# Design review: a minibinder against an LprI family protein

The target was the lysozyme inhibitor LprI family protein from Aggregatibacter aphrophilus.

Target sequence: MIKYFEKYKVELNKSFKELVKVDENKLVIDSFKKSQILWNKFIIEDCKFMNSPMSLTQGEGYIIVYYECLEGHYNTRIKQINKMVDYIK

Starting binder: GREELIERLEEYAQEIIDKYGIKVDKKEVRKTIEELVDDFKSEGKPGYVEEVYMALQPYLNAVELVNLIDEYRGEDTEEDKKKKKKKK

In silico complex, binder last:
Amino acid sequence: MIKYFEKYKVELNKSFKELVKVDENKLVIDSFKKSQILWNKFIIEDCKFMNSPMSLTQGEGYIIVYYECLEGHYNTRIKQINKMVDYIK
Amino acid sequence: GREELIERLEEYAQEIIDKYGIKVDKKEVRKTIEELVDDFKSEGKPGYVEEVYMALQPYLNAVELVNLIDEYRGEDTEEDKKKKKKKK
Repeated sequence: MIKYFEKYKVELNKSFKELVKVDENKLVIDSFKKSQILWNKFIIEDCKFMNSPMSLTQGEGYIIVYYECLEGHYNTRIKQINKMVDYIK
Repeated sequence: GREELIERLEEYAQEIIDKYGIKVDKKEVRKTIEELVDDFKSEGKPGYVEEVYMALQPYLNAVELVNLIDEYRGEDTEEDKKKKKKKK
């Protein structure tokens, strides 16, 4: 549902804000800017690919699996950023 | 058709842009929507329209994060850089 995806977006933004605060030289944030743009393009394509076999069975089932794929990528990214923040602190 | 879908997606994107105060060039948003629609449609998958609606959220989230980074660095948005190029 739309609300559920918004939750992950908010959590990702919080993780970035913490990274910005601890990245005093701004070196990590500068390099991450381009990576994040590419990461978003990657997850869109990856979830299309990873769920292609399901599209042959059910349209509705396919869209749910696609959403869950995006959700998993967001969770992984949030954890990565949080670990980086903890390492820098 | 395609144009009608793009216009609906632009309206949806605008709602998100307004809700979160995202700074973005509307022409770039439309260009990205066109690319997403064409890309998802070419894959021939059922439910591609819903996928494009879902994909808009991570795209706009990336733009929002770029806004935050640029503000932290004291840099203008990518839109301002494009304005400088247009002046030439």

All structures and binding outcomes were computed, not measured in the lab.

## Helix 2 and the helix 3 face

Step 1 made D39S and F40A, and the complex was predicted to form less readily. Binder Phe40 had lain against target Ile44, Lys48 and Tyr66, while binder Asp39 paired with target Lys48 despite the nearby Glu45. The variant had no reliable pose, but losing both ring and salt bridge plausibly outweighed any relief of charge repulsion.

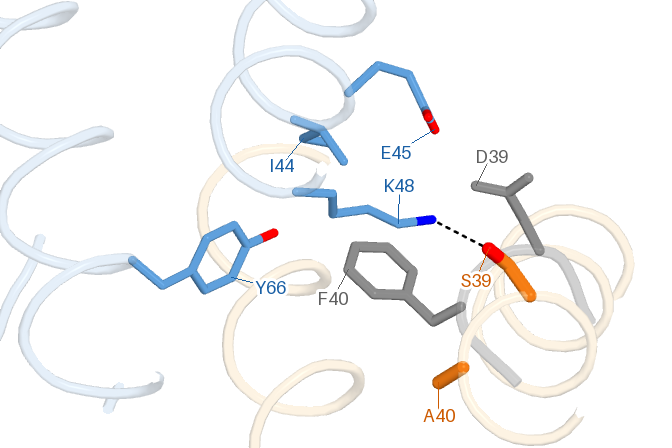
D39S and F40A (old side chains gray, new orange) with target Ile44, Glu45, Lys48 and Tyr66 (blue). Dashes in these pictures mark polar contacts in a single prediction; the text goes by what most predictions agree on, which may be fewer bonds.

Step 2, E50D with E64V, gave what was predicted to be a far worse binder. Binder Glu50 had touched target Ile63, and binder Glu64 had formed a salt bridge to target Lys9 and a hydrogen bond to Asn13. Valine's side chain can make neither bond, though no dependable complex emerged to show the effect.

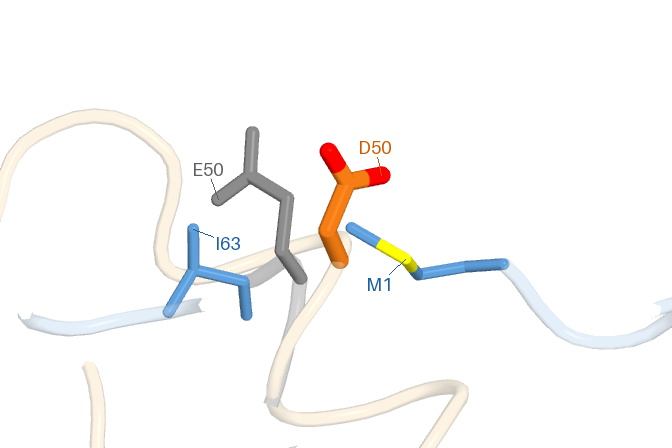
E50D with target Met1 and Ile63.

Step 3 concerned L36Q and E50A, and predicted binding worsened. Binder Leu36 had rested on target Ile44, and binder Glu50 on target Ile63. The new placement was uncertain; a polar glutamine and a short alanine may have covered these isoleucines poorly.

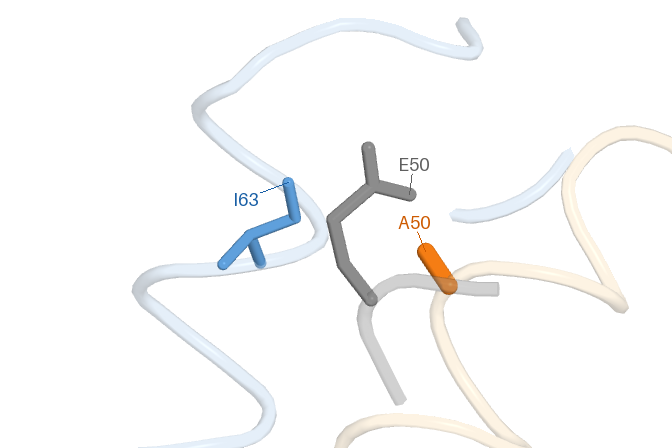
E50A beside target Ile63.

For P58K and E64F in step 4, computed binding was far weaker. Binder Pro58 had sat against target Phe5 and Tyr74, an unlikely home for a charge, and binder Phe64 could not keep the salt bridge to target Lys9. Either could explain why no convincing pose was found.

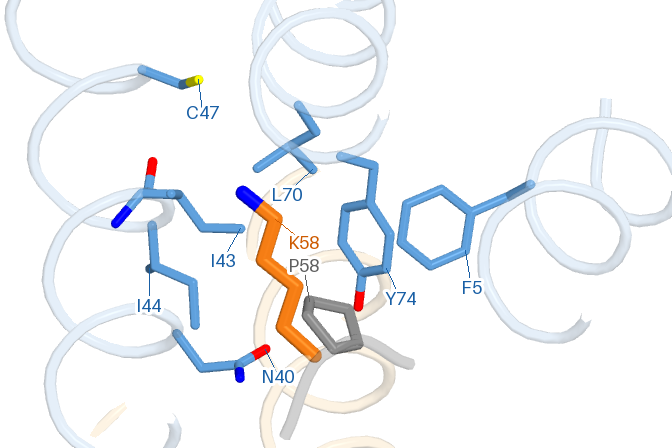
P58K, overlaid on the earlier pose, with target Phe5, Ile43, Ile44, Leu70 and Tyr74.

Carrying Q57F and E75Y in step 5, the binder was modelled to bind far worse than the incumbent, still the starting design. Binder Gln57 had leaned on target Phe5, while binder Glu75 only grazed target Lys33. A bulky ring at 57 may have fitted badly, but the pose was too uncertain to tell.

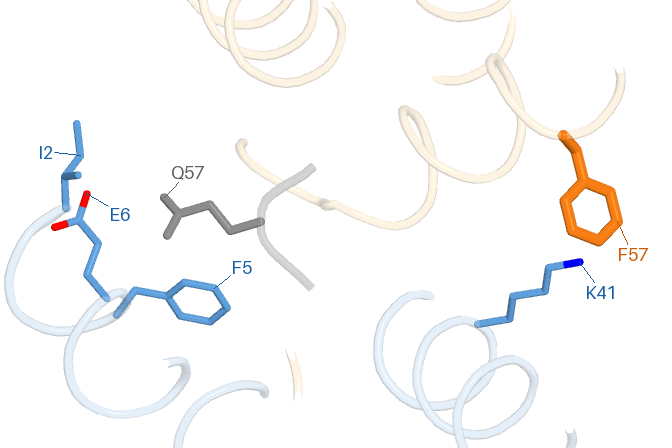
Q57F, overlaid on the earlier pose, with target Ile2, Phe5, Glu6 and Lys41.

In step 6, Q57H and P58V appeared strongly favorable to predicted binding, and the variant became the incumbent. Binder His57 kept the contact with target Phe5. Where proline had met target Phe5 and Tyr74, binder Val58 reached target Ile43, Ile44 and Leu70. Valine plausibly suited this aliphatic patch and restored a helical backbone hydrogen bond that proline cannot donate, although neither change was tested alone.

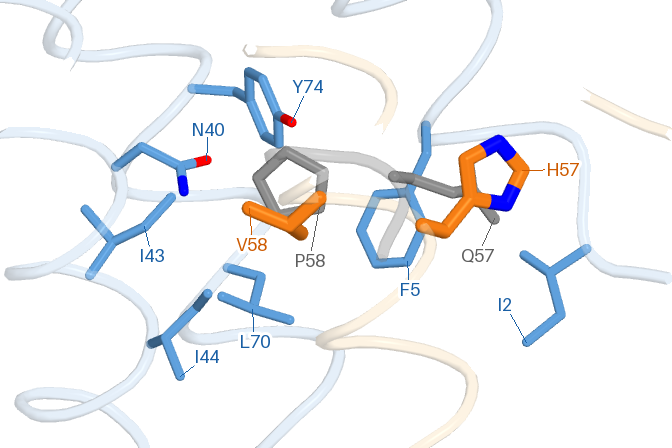
Q57H and P58V with target Phe5, Ile43, Ile44, Leu70 and Tyr74.

## The target's N-terminus and aromatic patches

With Y12F and R73N in step 7, the complex was expected to form about as readily, so the incumbent stayed. Binder residue 12 went from brushing target Met1 to lying against Ile2. Binder Asn73 replaced a salt bridge to target Asp30 with a hydrogen bond and removed a positive charge near Lys26, perhaps an even trade.

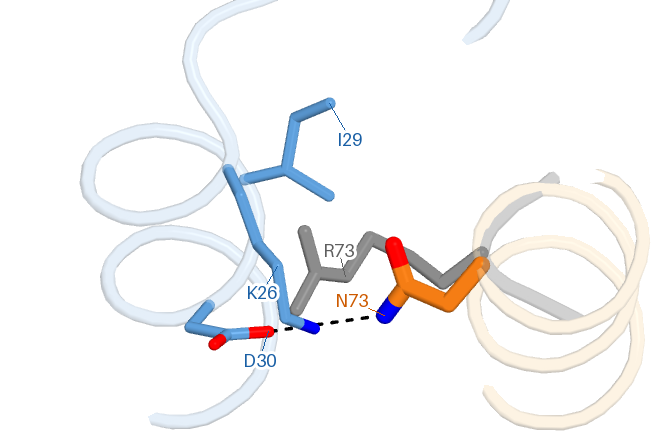
R73N with target Lys26, Ile29 and Asp30.

Step 8, Y12R with E51M, gave a better predicted binder and was carried forward. Binder Arg12 hydrogen-bonded to the backbone of target Ile2. Binder Met51 gave up glutamate's hydrogen bond to target Asn51 but stayed against Tyr62 and Tyr66, whose rings may prefer an uncharged neighbor. Either change could have supplied the gain.

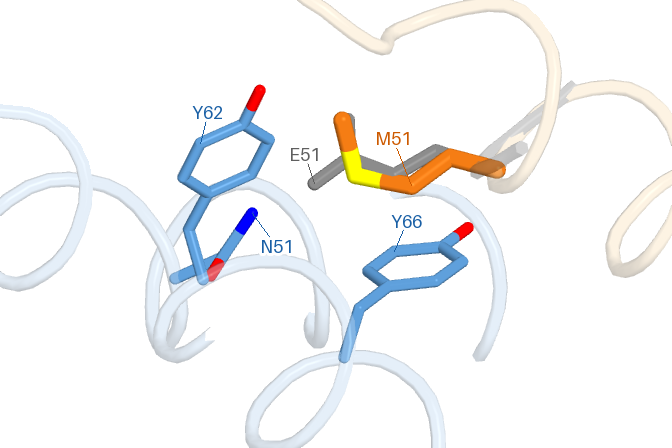
E51M with target Asn51, Tyr62 and Tyr66.

The changes in step 9 were P46Y and V58Y, and modelled binding worsened sharply. Binder Tyr46 added packing against target Gln58 and Tyr62, while binder Tyr58 reached target Tyr74 but lost Ile44. Binder Met54 and His57 both parted from target Tyr4, suggesting that the large ring at 58 displaced its neighbors.

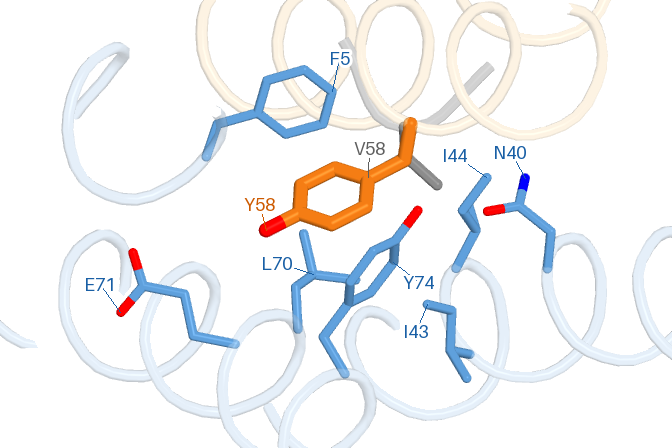
V58Y with target Phe5, Ile43, Ile44, Leu70 and Tyr74.

Computed binding for Y20H and L68M in step 10 was essentially unaltered, and neither was kept. Binder Tyr20 had hydrogen-bonded to target Glu6 and lain along Glu6 and Lys9; histidine held only a hydrogen bond to Lys9. Binder Met68 added target Lys17 to leucine's contacts with Asn13 and Phe16, possibly compensating.

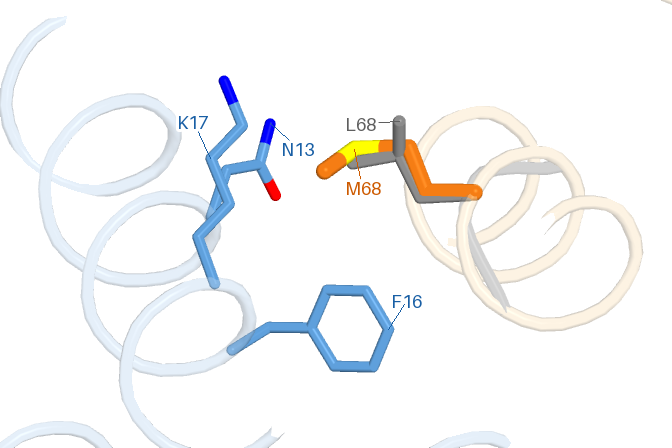
L68M with target Asn13, Phe16 and Lys17.

Carrying R12F and H57E in step 11, the binder was predicted to bind better than the incumbent and replaced it. Binder Phe12 lay on target Met1, giving up the bond to Ile2. Binder His57 had touched target Tyr4, whereas glutamate ran along Lys3, Tyr4 and Phe5 and hydrogen-bonded to the backbone of the last two. A carboxylate suits exposed backbone amides, which may explain the gain, though binder Phe12 could share the credit.

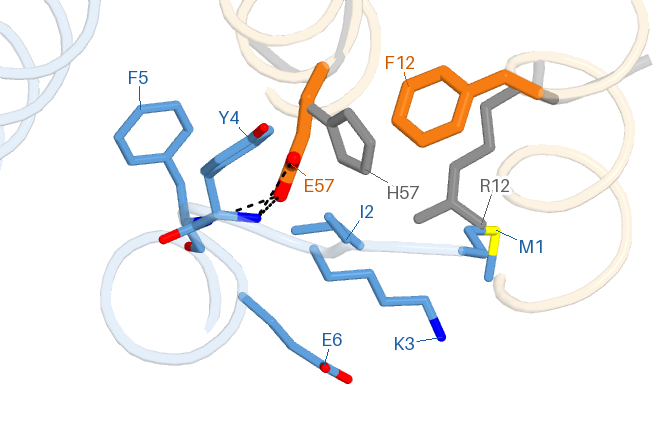
R12F and H57E with target Met1, Ile2, Lys3, Tyr4, Phe5 and Glu6.

## The binder's tail and the flanks of the interface

In step 12, K83L and K86A seemed inconsequential for predicted binding and were not retained. Both sat in the binder's tail, which had no lasting contact with the target before or after.

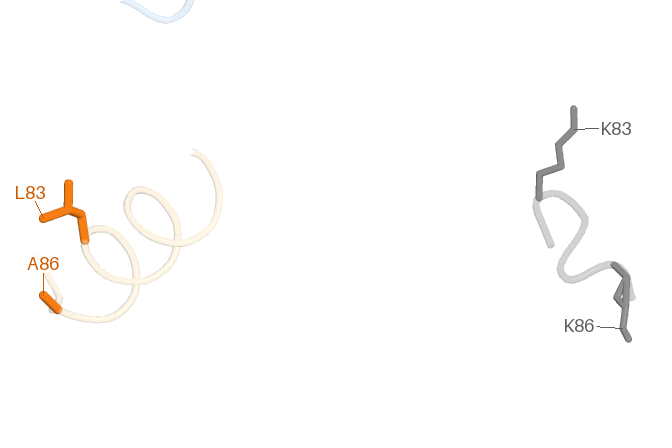
K83L and K86A, with the old binder overlaid on the new pose and no target residue close enough to draw.

With M54L and R73H in step 13, the complex was predicted to form less readily. Binder Met54 had spanned target Tyr4, Phe5, Ile63, Tyr66 and Tyr67; leucine missed Ile63, and binder Glu50 lost hold of target Tyr4. Binder His73 also exchanged the salt bridge to target Asp30 for a hydrogen bond, so the cost could lie at either site.

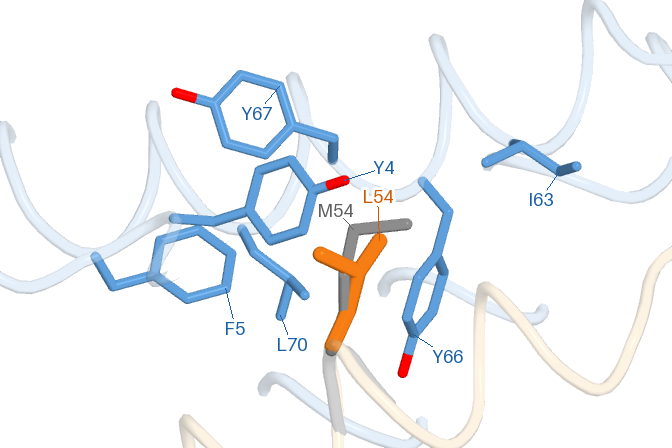
M54L with target Tyr4, Phe5, Ile63, Tyr66 and Tyr67.

Step 14, F40M with L68Q, yielded a worse predicted binder. Binder Met40 preserved the contacts with target Lys48 and Tyr66, but binder Gln68 left target Phe16 and Lys17 and scarcely reached Asn13. Lost nonpolar cover over target Phe16 was a plausible cause, though the missing ring at 40 may also have mattered.

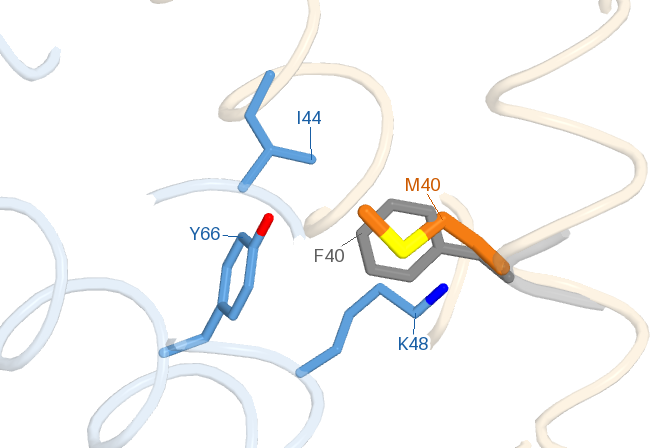
F40M with target Ile44, Lys48 and Tyr66.

Step 15 concerned V66L and K87L; predicted binding held, and the incumbent remained. Binder Leu66 kept target Ile37 and added Lys33 to no evident benefit, while binder residue 87 still had no stable partner.

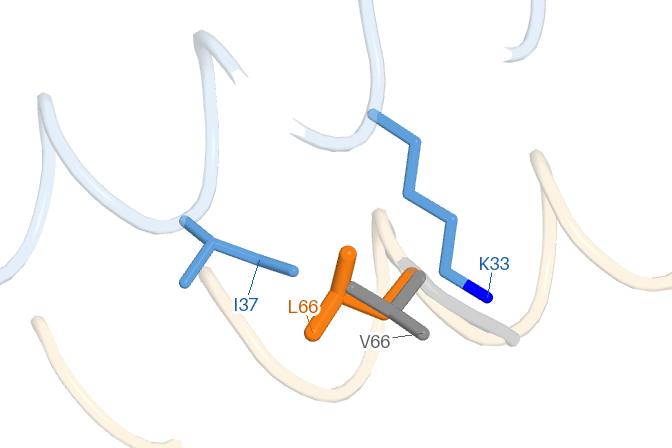
V66L with target Lys33 and Ile37.

## The hydrophobic center of helix 3

For K19Y and M54Y in step 16, computed binding was about the same, and neither was adopted. Binder Tyr19 lost the salt bridge to target Glu6 but replaced a like-charge approach to Lys3 with packing. Binder Tyr54 retained methionine's aromatic partners while missing target Ile63, and binder Glu50 again released target Tyr4. Those losses therefore did not always bring a net penalty.

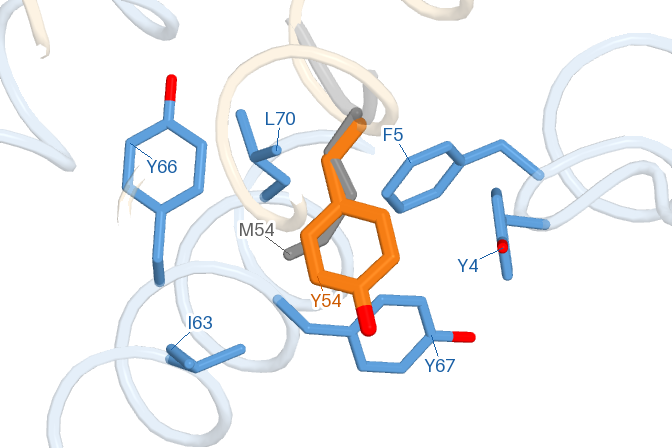
M54Y with target Tyr4, Phe5, Ile63, Tyr66 and Tyr67.

Carrying M54A and V58L in step 17, the binder was expected to bind worse than the incumbent. Binder Leu58 met the same residues as valine, while binder Ala54 fell short of target Tyr4 and Ile63. Alanine probably underfilled the aromatic site, although crowding by leucine could not be excluded.

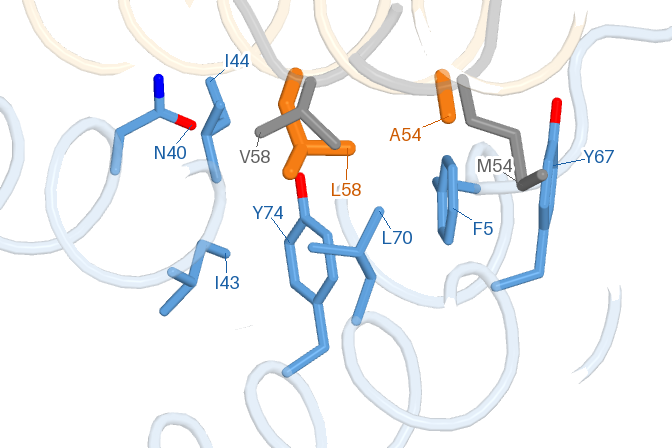
M54A and V58L with target Phe5, Ile43, Ile44, Tyr67, Leu70 and Tyr74.

In step 18, E50D and V58K appeared strongly unfavorable to predicted binding. No trustworthy pose resulted. Lysine would have put a charge among the target's Phe5, Ile43, Ile44, Leu70 and Tyr74, and the shorter binder Asp50 may have missed glutamate's hydrogen bond to target Tyr4.

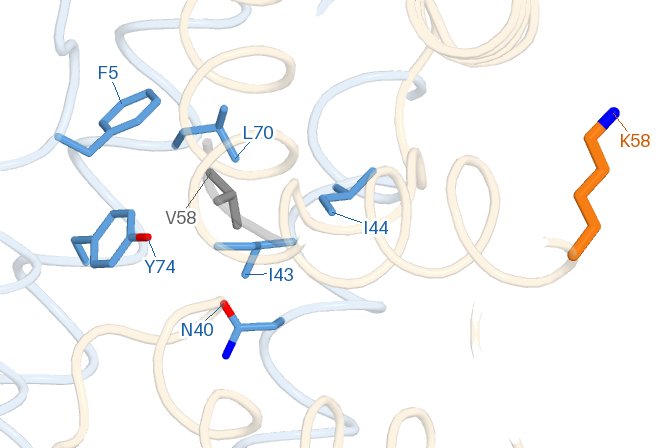
V58K, overlaid on the earlier pose, with target Phe5, Ile43, Ile44, Leu70 and Tyr74.

With Y48W and M54E in step 19, the complex was predicted to form far less readily. Binder residue 48 had no persistent target contact in either form. Binder Glu54 kept only target Phe5 and Tyr67, and binder Glu50 and Glu57 lost packing against target Tyr4. A carboxylate among aromatic rings, and between two other glutamates, was the likelier cause.

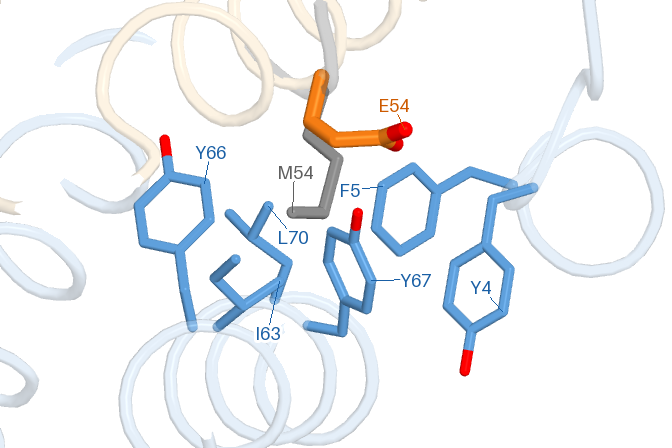
M54E with target Tyr4, Phe5, Ile63, Tyr66 and Tyr67.

## The interface as a whole

The best design was the incumbent from step 11, predicted to bind far better than the start, with a confidently modelled interface. Its net changes were Y12F, E51M, Q57E and P58V.

Final binder: GREELIERLEEFAQEIIDKYGIKVDKKEVRKTIEELVDDFKSEGKPGYVEMVYMALEVYLNAVELVNLIDEYRGEDTEEDKKKKKKKK

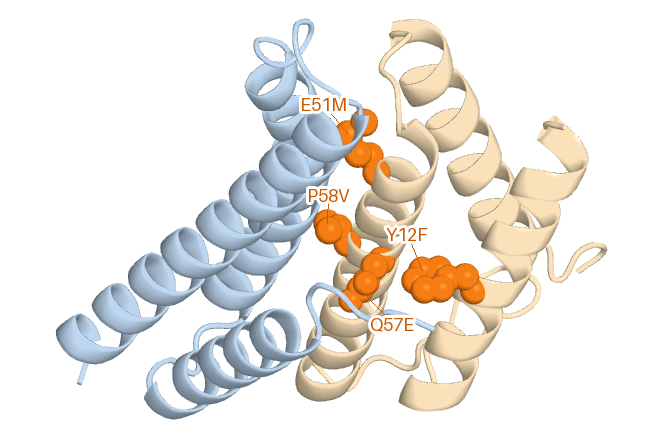
The final complex, with the target pale blue, the binder pale orange and side chains that differ from the start as orange spheres.

The predictions favored an interface carried by binder helix 3, though paired changes make each preference an inference. At binder position 58 they favored a compact nonpolar residue, valine, against target Ile43, Ile44 and Leu70. Binder position 54 suited a sizeable uncharged side chain, methionine or apparently tyrosine, among the target's aromatic rings. Binder Met51 suited target Tyr62 and Tyr66, and binder Glu57 suited the backbone of target Tyr4 and Phe5.

Around this center, the predictions favored keeping binder Phe40 against target Tyr66, leucine or methionine at binder position 68 over target Phe16, and binder Glu64 paired with target Lys9. Tail changes brought no predicted gain. The steepest predicted losses marked what to avoid: they came in variants with a charge at binder position 54 or 58, phenylalanine at 57, tyrosine at 58, aspartate at 50 or a nonpolar residue at 64.